Side-chain recognition between a minibinder and an organic hydroperoxide resistance protein

The target was an organic hydroperoxide resistance protein from Opitutae, or possibly one domain of it, from a family of bacterial peroxide-detoxifying enzymes. Its site combined exposed strands, one face of a helix and a loop.

Target sequence: MKTIHVAEMMAQGGRDGTVEAPDGDFRVQLATDGQPGSVTPEHLFAGAYGACYLGALENAARKAHVELKGVTLVARAHLEEDDRGGYSLSVELRAAMPGVKEAEAQHIMNLAHQTCPYSKAVRGNINVTLSFD

Starting binder, 69 residues: RKVKVLVEFGDGYPAWLSAENAEEFEEKLEEKYEELLEEYGDDEIEEYFEKNKDSMIAQFEDILKEAQQ

A model of the two together, with the target as the first chain:
Amino acid sequence: MKTIHVAEMMAQGGRDGTVEAPDGDFRVQLATDGQPGSVTPEHLFAGAYGACYLGALENAARKAHVELKGVTLVARAHLEEDDRGGYSLSVELRAAMPGVKEAEAQHIMNLAHQTCPYSKAVRGNINVTLSFD
Amino acid sequence: RKVKVLVEFGDGYPAWLSAENAEEFEEKLEEKYEELLEEYGDDEIEEYFEKNKDSMIAQFEDILKEAQQ
């Protein structure tokens, strides 16, 4: 295993704080109530996973010779509470792939889910439900 | 009408399931779970399903609701 990229972010102030890049070029305000101009940690996770999965999906489509035009991906991270007051996540990944046949869509979504680093990171732990339009 | 989703029953146990409603989906989930337990007998499948079954059903319902709009 070889490191090819390292991303560093600094979090301060918890769920009502900030997440910042070390050089200050990128800063996100966090808020538990989701006020305008702020997000939750779940938004950041959903965005990261969704973007990564979309990249894997485009790569899978290329390998399968499936053309993706107007593809979009919606990722939803669910913050869940168990019977003991513990918290966990689950994820929905929804692709819109206009003009792609069902068998092709299933195939490339399977391959993307096997190759996406985020899918690998959470596999066997939390639920990830995938679908397409 | 029919919604098709991919879920996993632990590491290495993916399944595409389709259903028209949450009750049918839950039945298909249980059938697949029992099939995998019988075939592989892996304690991880049982622990994973107990942990994640409710979220699988909730996410299917969420997807179904969006598909009807």
């Amino acid at each position: 295993m070889k490191t090819i990229h390292v991303a560093e972010m600094m979090a301060q102030g918890g769920r009502d704080g900030t997440v910042e890049a070390p050089d200050g070029d990128f800063r996100v305000q966090l808020a538990t109530d989701g006020q305008p101009g702020s997000v939750t940690p779940e938004h950041l996770f959903a965005g990261a996973y969704g973007a990564c999965y979309l990249g894997a999906l485009e790569n899978a489509a290329r390998k399968a010779h499936v053309e993706l035009k107007g593809v979009t991906l919606v990722a939803r991270a669910h913050l869940e509470e168990d019977d003991r007051g513990g918290y966990s996540l689950s994820v929905e990944l929804r692709a819109a792939m206009p003009g792609v046949k069902e068998a092709e869509a299933q195939h490339i979504m399977n391959l993307a889910h096997q190759t996406c680093p985020y899918s690998k990171a959470v596999r066997g732990n939390i639920n990830v439900t995938l679908s397409f339009d | 009408r029919k919604v098709k989703v991919l879920v996993e029953f632990g590491d290495g146990y993916p399944a595409w399931l389709s259903a028209e409603n949450a009750e049918e989906f839950e039945e298909k989930l249980e059938e697949k779970y029992e099939e995998l337990l019988e075939e592989y007998g892996d304690d991880e499948i049982e622990e994973y399903f107990e942990k994640n079954k409710d979220s699988m059903i909730a996410q299917f319902e969420d997807i179904l609701k969006e598909a009807q709009q």

The binder's first strand paired with the target backbone at L130, and its W16 lay against the target helix around Q106 and N110. Its second helix ran from the target loop at G124 to N127 across strands bearing R76, H78, E92 and R94. All structures and binding outcomes here were computed, not measured. Each candidate was compared with the parent sequence, the best design up to that point, and substitutions always refer to binder positions.

Once D to W at position 11, Y to D at position 48 and I to Y at position 63 were introduced, the design became a much weaker predicted binder. In the parent, D11 had rested on target R123, Y48 on the target loop and I63 on target S131. The candidate could not be placed reliably, so the cause remained unclear, and the parent was retained.

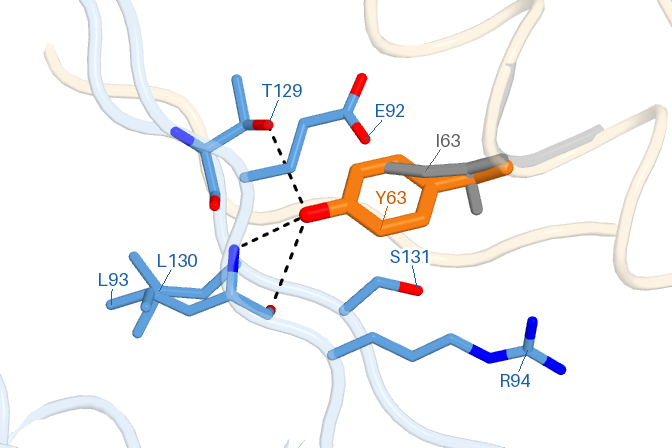
I to Y at position 63 near target E92, R94 and S131, with the old side chain gray, the new one orange and target residues blue. Each close-up shows one of several predicted models, with close polar atoms joined by dashes; the description keeps to bonds found in a majority of the models.

The next candidate carried L to K at position 6 and G to N at position 10. Predicted affinity fell sharply, and both were dropped. Binder L6 had lain against target L130, while G10 had no stable contact. No dependable complex emerged, though a charge would plausibly be unwelcome beside a leucine.

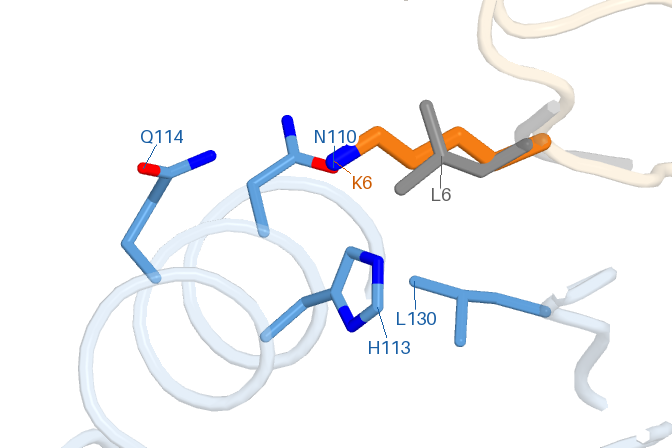
L to K at position 6, near target H113 and L130.

Modelled binding after Y to F at position 48, Q to A at position 59 and E to D at position 66 was stronger. Binder F48 gave up the tyrosine's hydrogen bond to the backbone of target I126 but lay along G124, N125 and I126. Alanine lost the glutamine's hydrogen bonds while still touching target E92 and T129. Where E66 had only leaned on target R94, the shorter D66 formed salt bridges with R76 and R94. That pairing may have outweighed the lost bonds, and all three substitutions entered the parent sequence.

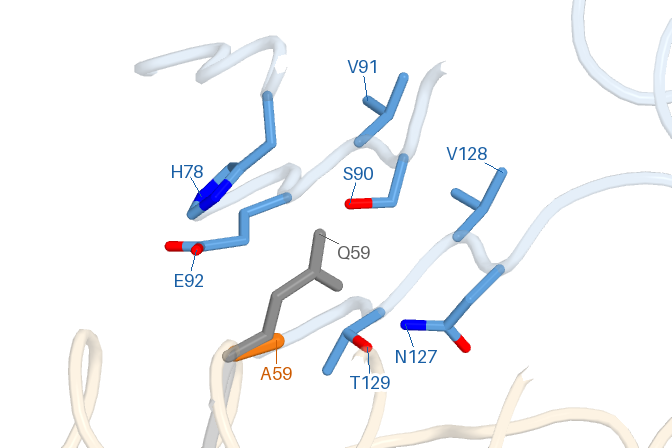
Q to A at position 59, near target S90, E92, N127 and T129.

With K to F at position 4, D to N at position 11 and D to E at position 66, the design became a weaker predicted binder. Binder F4 reached target F132 but gave up the lysine's salt bridge to E102, and N11 stayed against target R123. Glutamate at 66 lost the arginine salt bridges, again suggesting that the acid's length mattered. The parent stood.

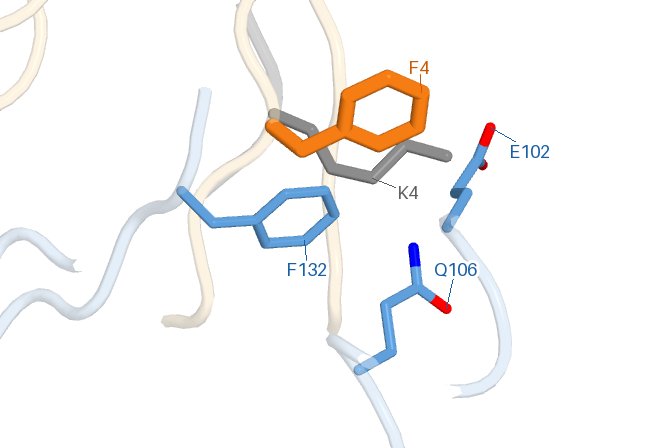
K to F at position 4, near target E102, Q106 and F132.

Another candidate combined L to M at position 6, A to N at position 59 and D to S at position 62. Computed affinity improved. Binder M6 preserved the strand pairing and extended beyond target L130 to H113. Unlike alanine, N59 hydrogen-bonded to target H78, S90, T129 and the V91 backbone. Binder D62 had sat close to the like charge of target E92, whereas neutral S62 hydrogen-bonded to both E92 and R76. Each change was a plausible contributor, and all were carried forward.

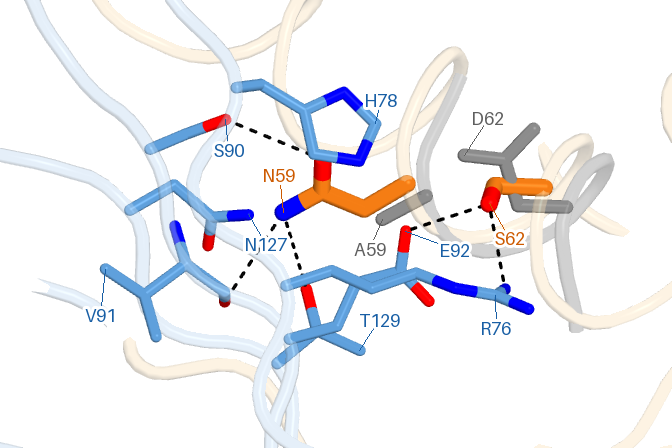
A to N at position 59 and D to S at position 62, near target R76, H78, S90, E92 and T129.

Predicted binding after S to Q at position 55 and S to H at position 62 was much weaker. Binder Q55 kept a hydrogen bond to target E80, and H62 kept one to E92 but lost that to R76. Both made new packing contacts, yet binder N59 lost its bonds to target V91 and T129. The larger side chains may have disturbed the helix's seating, and the serines stayed.

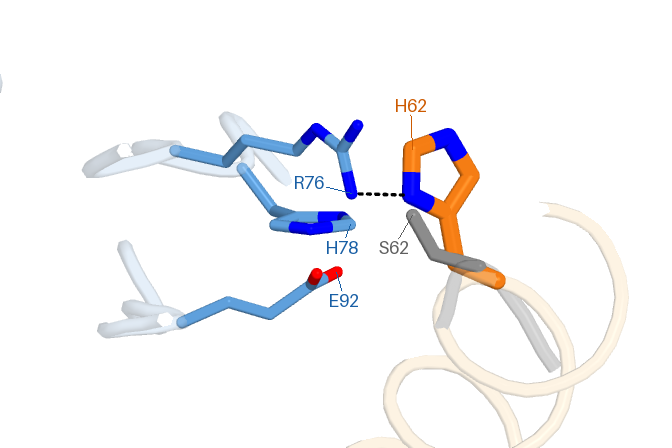
S to H at position 62, near target R76, H78 and E92.

Once E to Y at position 8, S to H at position 55 and M to W at position 56 were made, expected binding became far weaker. Binder E8 had held target H113 by a hydrogen bond and R123 by a salt bridge, while S55 bonded to target E80 and M56 touched N127. Lost charge or added bulk could have been responsible, but the candidate had no trustworthy placement and was set aside.

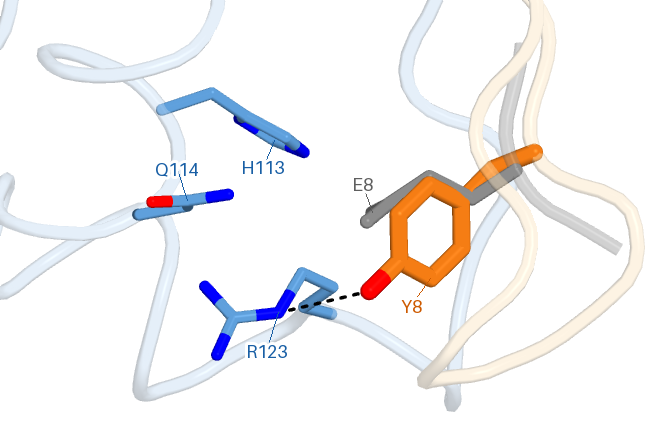
E to Y at position 8, near target H113 and R123.

A further candidate had K to N at position 4, M to L at position 6 and W to T at position 16. Predicted affinity worsened. Binder N4 replaced the salt bridge to target E102 with a hydrogen bond, and L6 fell short of target H113. The tryptophan had covered target Q106, M109, N110, L130 and F132, but threonine reached only Q106. Uncovering that partly nonpolar surface was a likely cost, and the parent was kept.

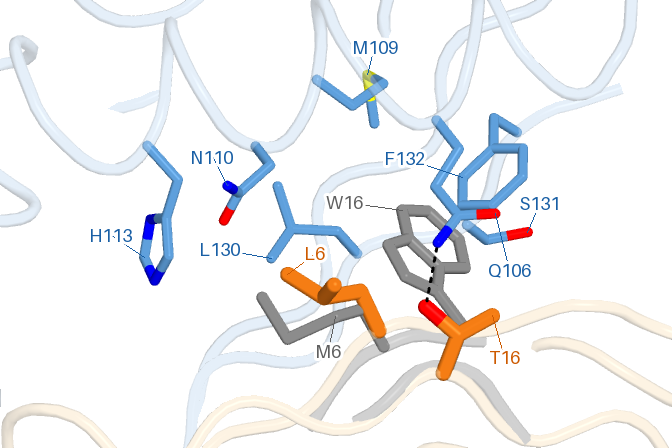
M to L at position 6 and W to T at position 16, near target Q106, M109, N110, H113 and L130.

Computed binding after K to L at position 4, N to M at position 59 and D to G at position 66 was much weaker. Binder L4 traded the salt bridge to target E102 for packing that extended to Q106 and F132. Methionine occupied the asparagine's place without its hydrogen bonds, and glycine left target R76 and R94 without their acidic partner. These polar losses probably mattered, and the candidate was discarded.

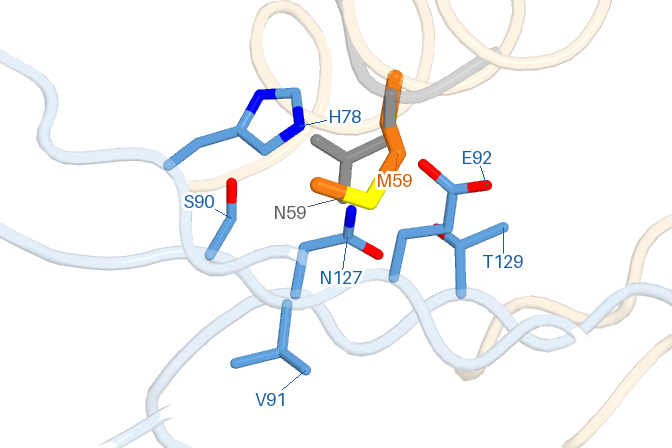
N to M at position 59, near target H78, S90, E92 and T129.

Once K to L at position 4 and D to T at position 11 were introduced, the design became a tighter predicted binder and the new parent sequence. Binder L4 again lay against target E102, Q106 and F132, while T11 touched target R123 as aspartate had. Nonpolar contact may have repaid the lost salt bridge, although threonine's share was not separable. The result also pointed to positions 59 and 66 as the source of the preceding loss.

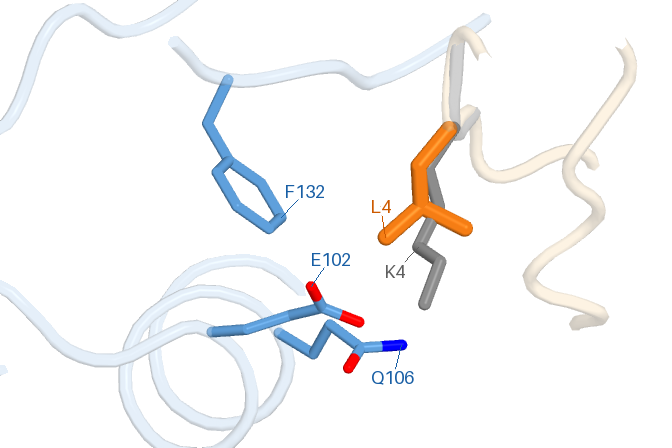
K to L at position 4, near target E102, Q106 and F132.

The next candidate paired M to I at position 6 with M to Q at position 56. Modelled affinity dropped steeply, and neither was adopted. The binder's M6 had lain on target H113 and L130, and its M56 on target N127. Branched isoleucine might have fitted poorly, but without a reliable complex this remained conjecture.

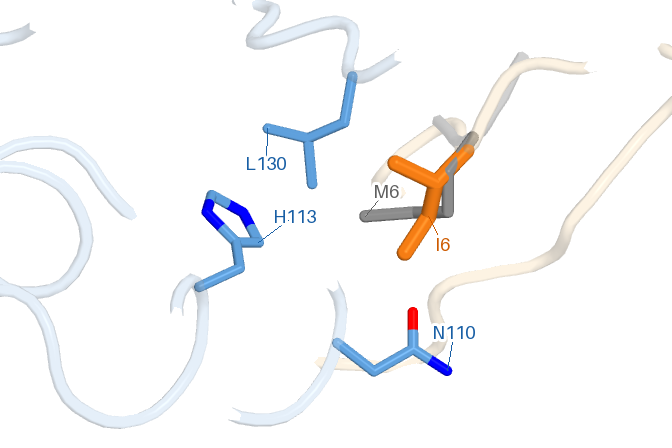
M to I at position 6, near target N110, H113 and L130.

Predicted binding after E to I at position 44, F to I at position 48 and A to S at position 58 was weaker. Positions 44 and 58 at most grazed the target, before and after. Binder I48 touched only target G124, where the ring had also covered N125 and I126, and binder N52 lost its bonds to the target backbone at N125 and N127. The loop appeared to prefer an aromatic partner, and the parent was unchanged.

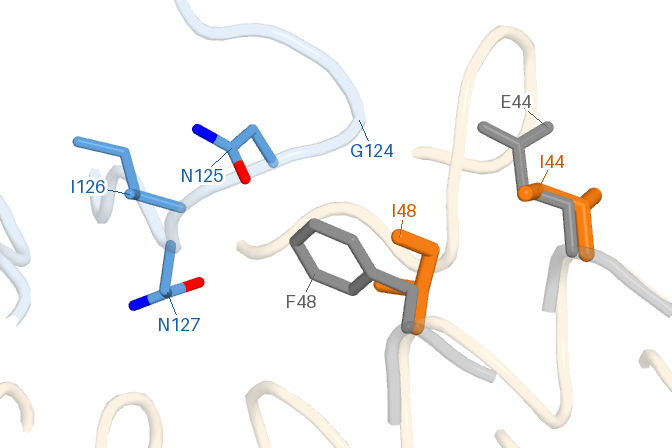
F to I at position 48 and E to I at position 44, near target G124 to N127.

With M to I at position 6, T to D at position 11 and N to A at position 59, the design became a far weaker predicted binder and was passed over. No credible arrangement was found. Alanine could not supply the hydrogen bonds of binder N59, but it and D11 had both appeared in earlier parents. Suspicion therefore fell on I6, without proof.

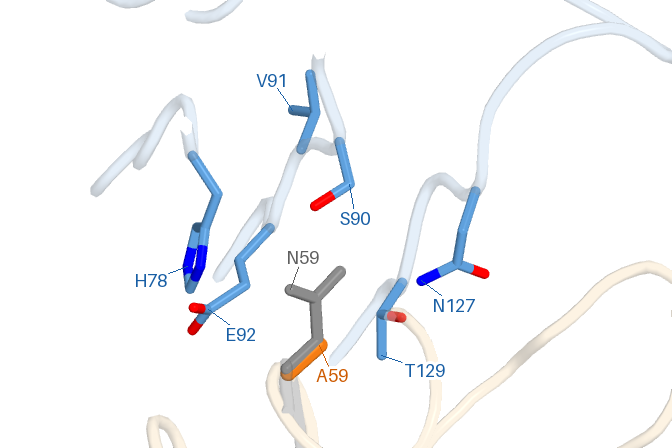
N to A at position 59, near target H78, S90 and T129.

Another candidate carried V to L at position 5, M to L at position 6 and I to M at position 63. Computed affinity worsened greatly. Binder L5 still touched target T129, L6 lost target H113, and M63 added target T129 and L130 to the isoleucine's contacts. Binder N52 and M56 loosened their hold on the target loop. These modest shifts did not explain so large a decline, and the parent remained.

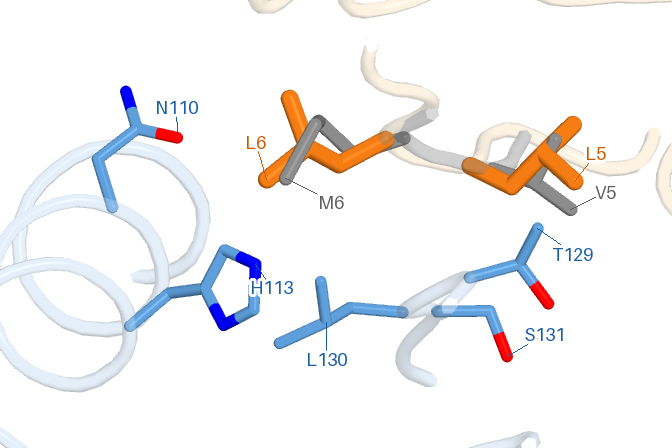
M to L at position 6 and V to L at position 5, near target H113, T129 and L130.

Expected binding after V to I at position 7, N to F at position 59 and I to Q at position 63 was much weaker. Binder V7 had only brushed the target, and I63 had rested on target E92 and S131. Phenylalanine would bring bulk without hydrogen bonding to the polar surroundings of position 59, but the complex was too uncertain to confirm this. None was kept.

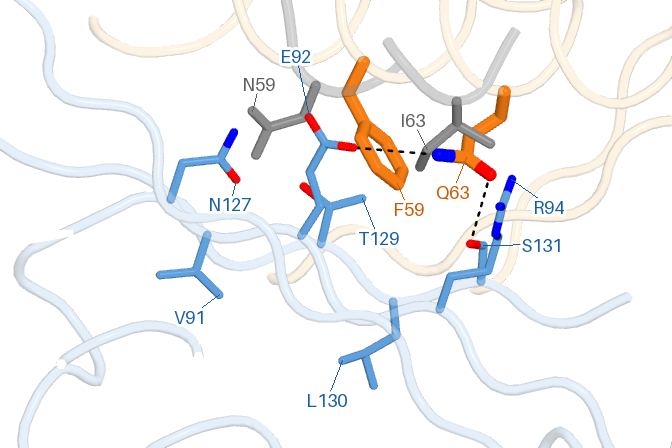
N to F at position 59 and I to Q at position 63, near target E92, T129 and S131.

Once M to F at position 6, E to L at position 8 and K to E at position 51 were made, predicted binding became far weaker. Binder F6 retained the methionine's contacts. However, L8 lost the bond to target H113 and the salt bridge to R123, and E51 let go of target N125, to which lysine had hydrogen-bonded. The missing polar links were the likelier cause, and the parent was retained.

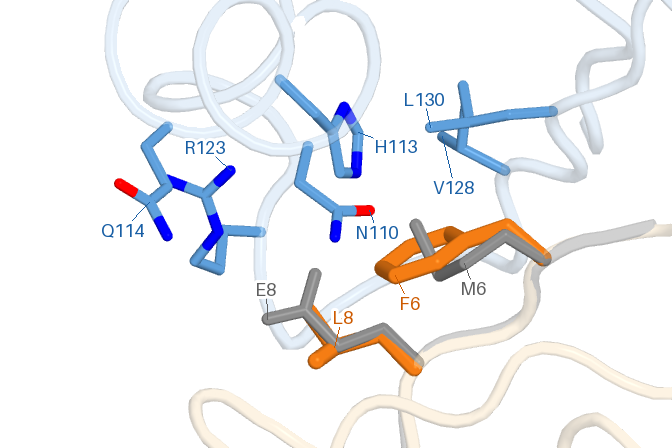
M to F at position 6 and E to L at position 8, near target H113, R123 and L130.

The best design thus differed from the start by L4, M6, T11, F48, N59, S62 and D66. It was predicted to bind far better, with a confidently modelled interface.

Final binder: RKVLVMVEFGTGYPAWLSAENAEEFEEKLEEKYEELLEEYGDDEIEEFFEKNKDSMIANFESILKDAQQ

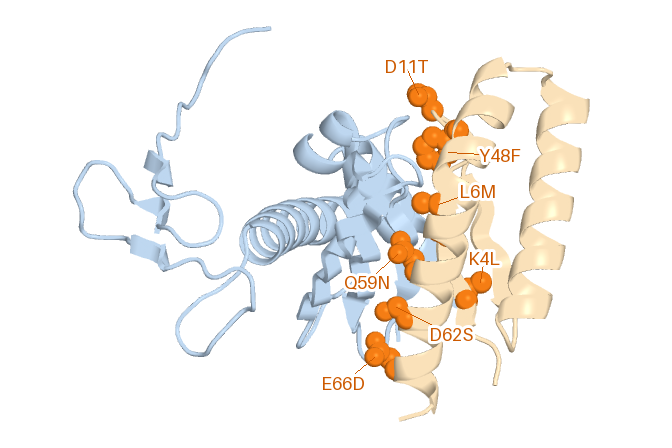
The whole final complex, with the target pale blue, the binder pale orange and side chains that differ from the start as orange spheres.

Although substitutions were always tested in groups, the predictions favored a consistent arrangement. Along the target's helix and edge strand, they favored nonpolar cover from the binder: leucine at 4 beside target F132, methionine at 6 spanning H113 and L130, and tryptophan at 16 over M109 and N110. At the target loop, they favored binder E8 paired with target R123, threonine at 11, an aromatic ring at 48, and hydrogen bonds from binder K51 and N52. Across the target's polar strands, they favored compact polar groups: serine at 55, asparagine at 59, neutral serine at 62 beside target E92, and aspartate at 66 pairing with target R76 and R94.

Predicted binding was poorer in candidates with lysine or isoleucine at binder position 6, a small residue at 16, bulky side chains at 55, 59 or 62, or no salt bridge from 8 or 66. Additional packing was generally a poor exchange for polar bonds, with leucine at 4 a notable exception.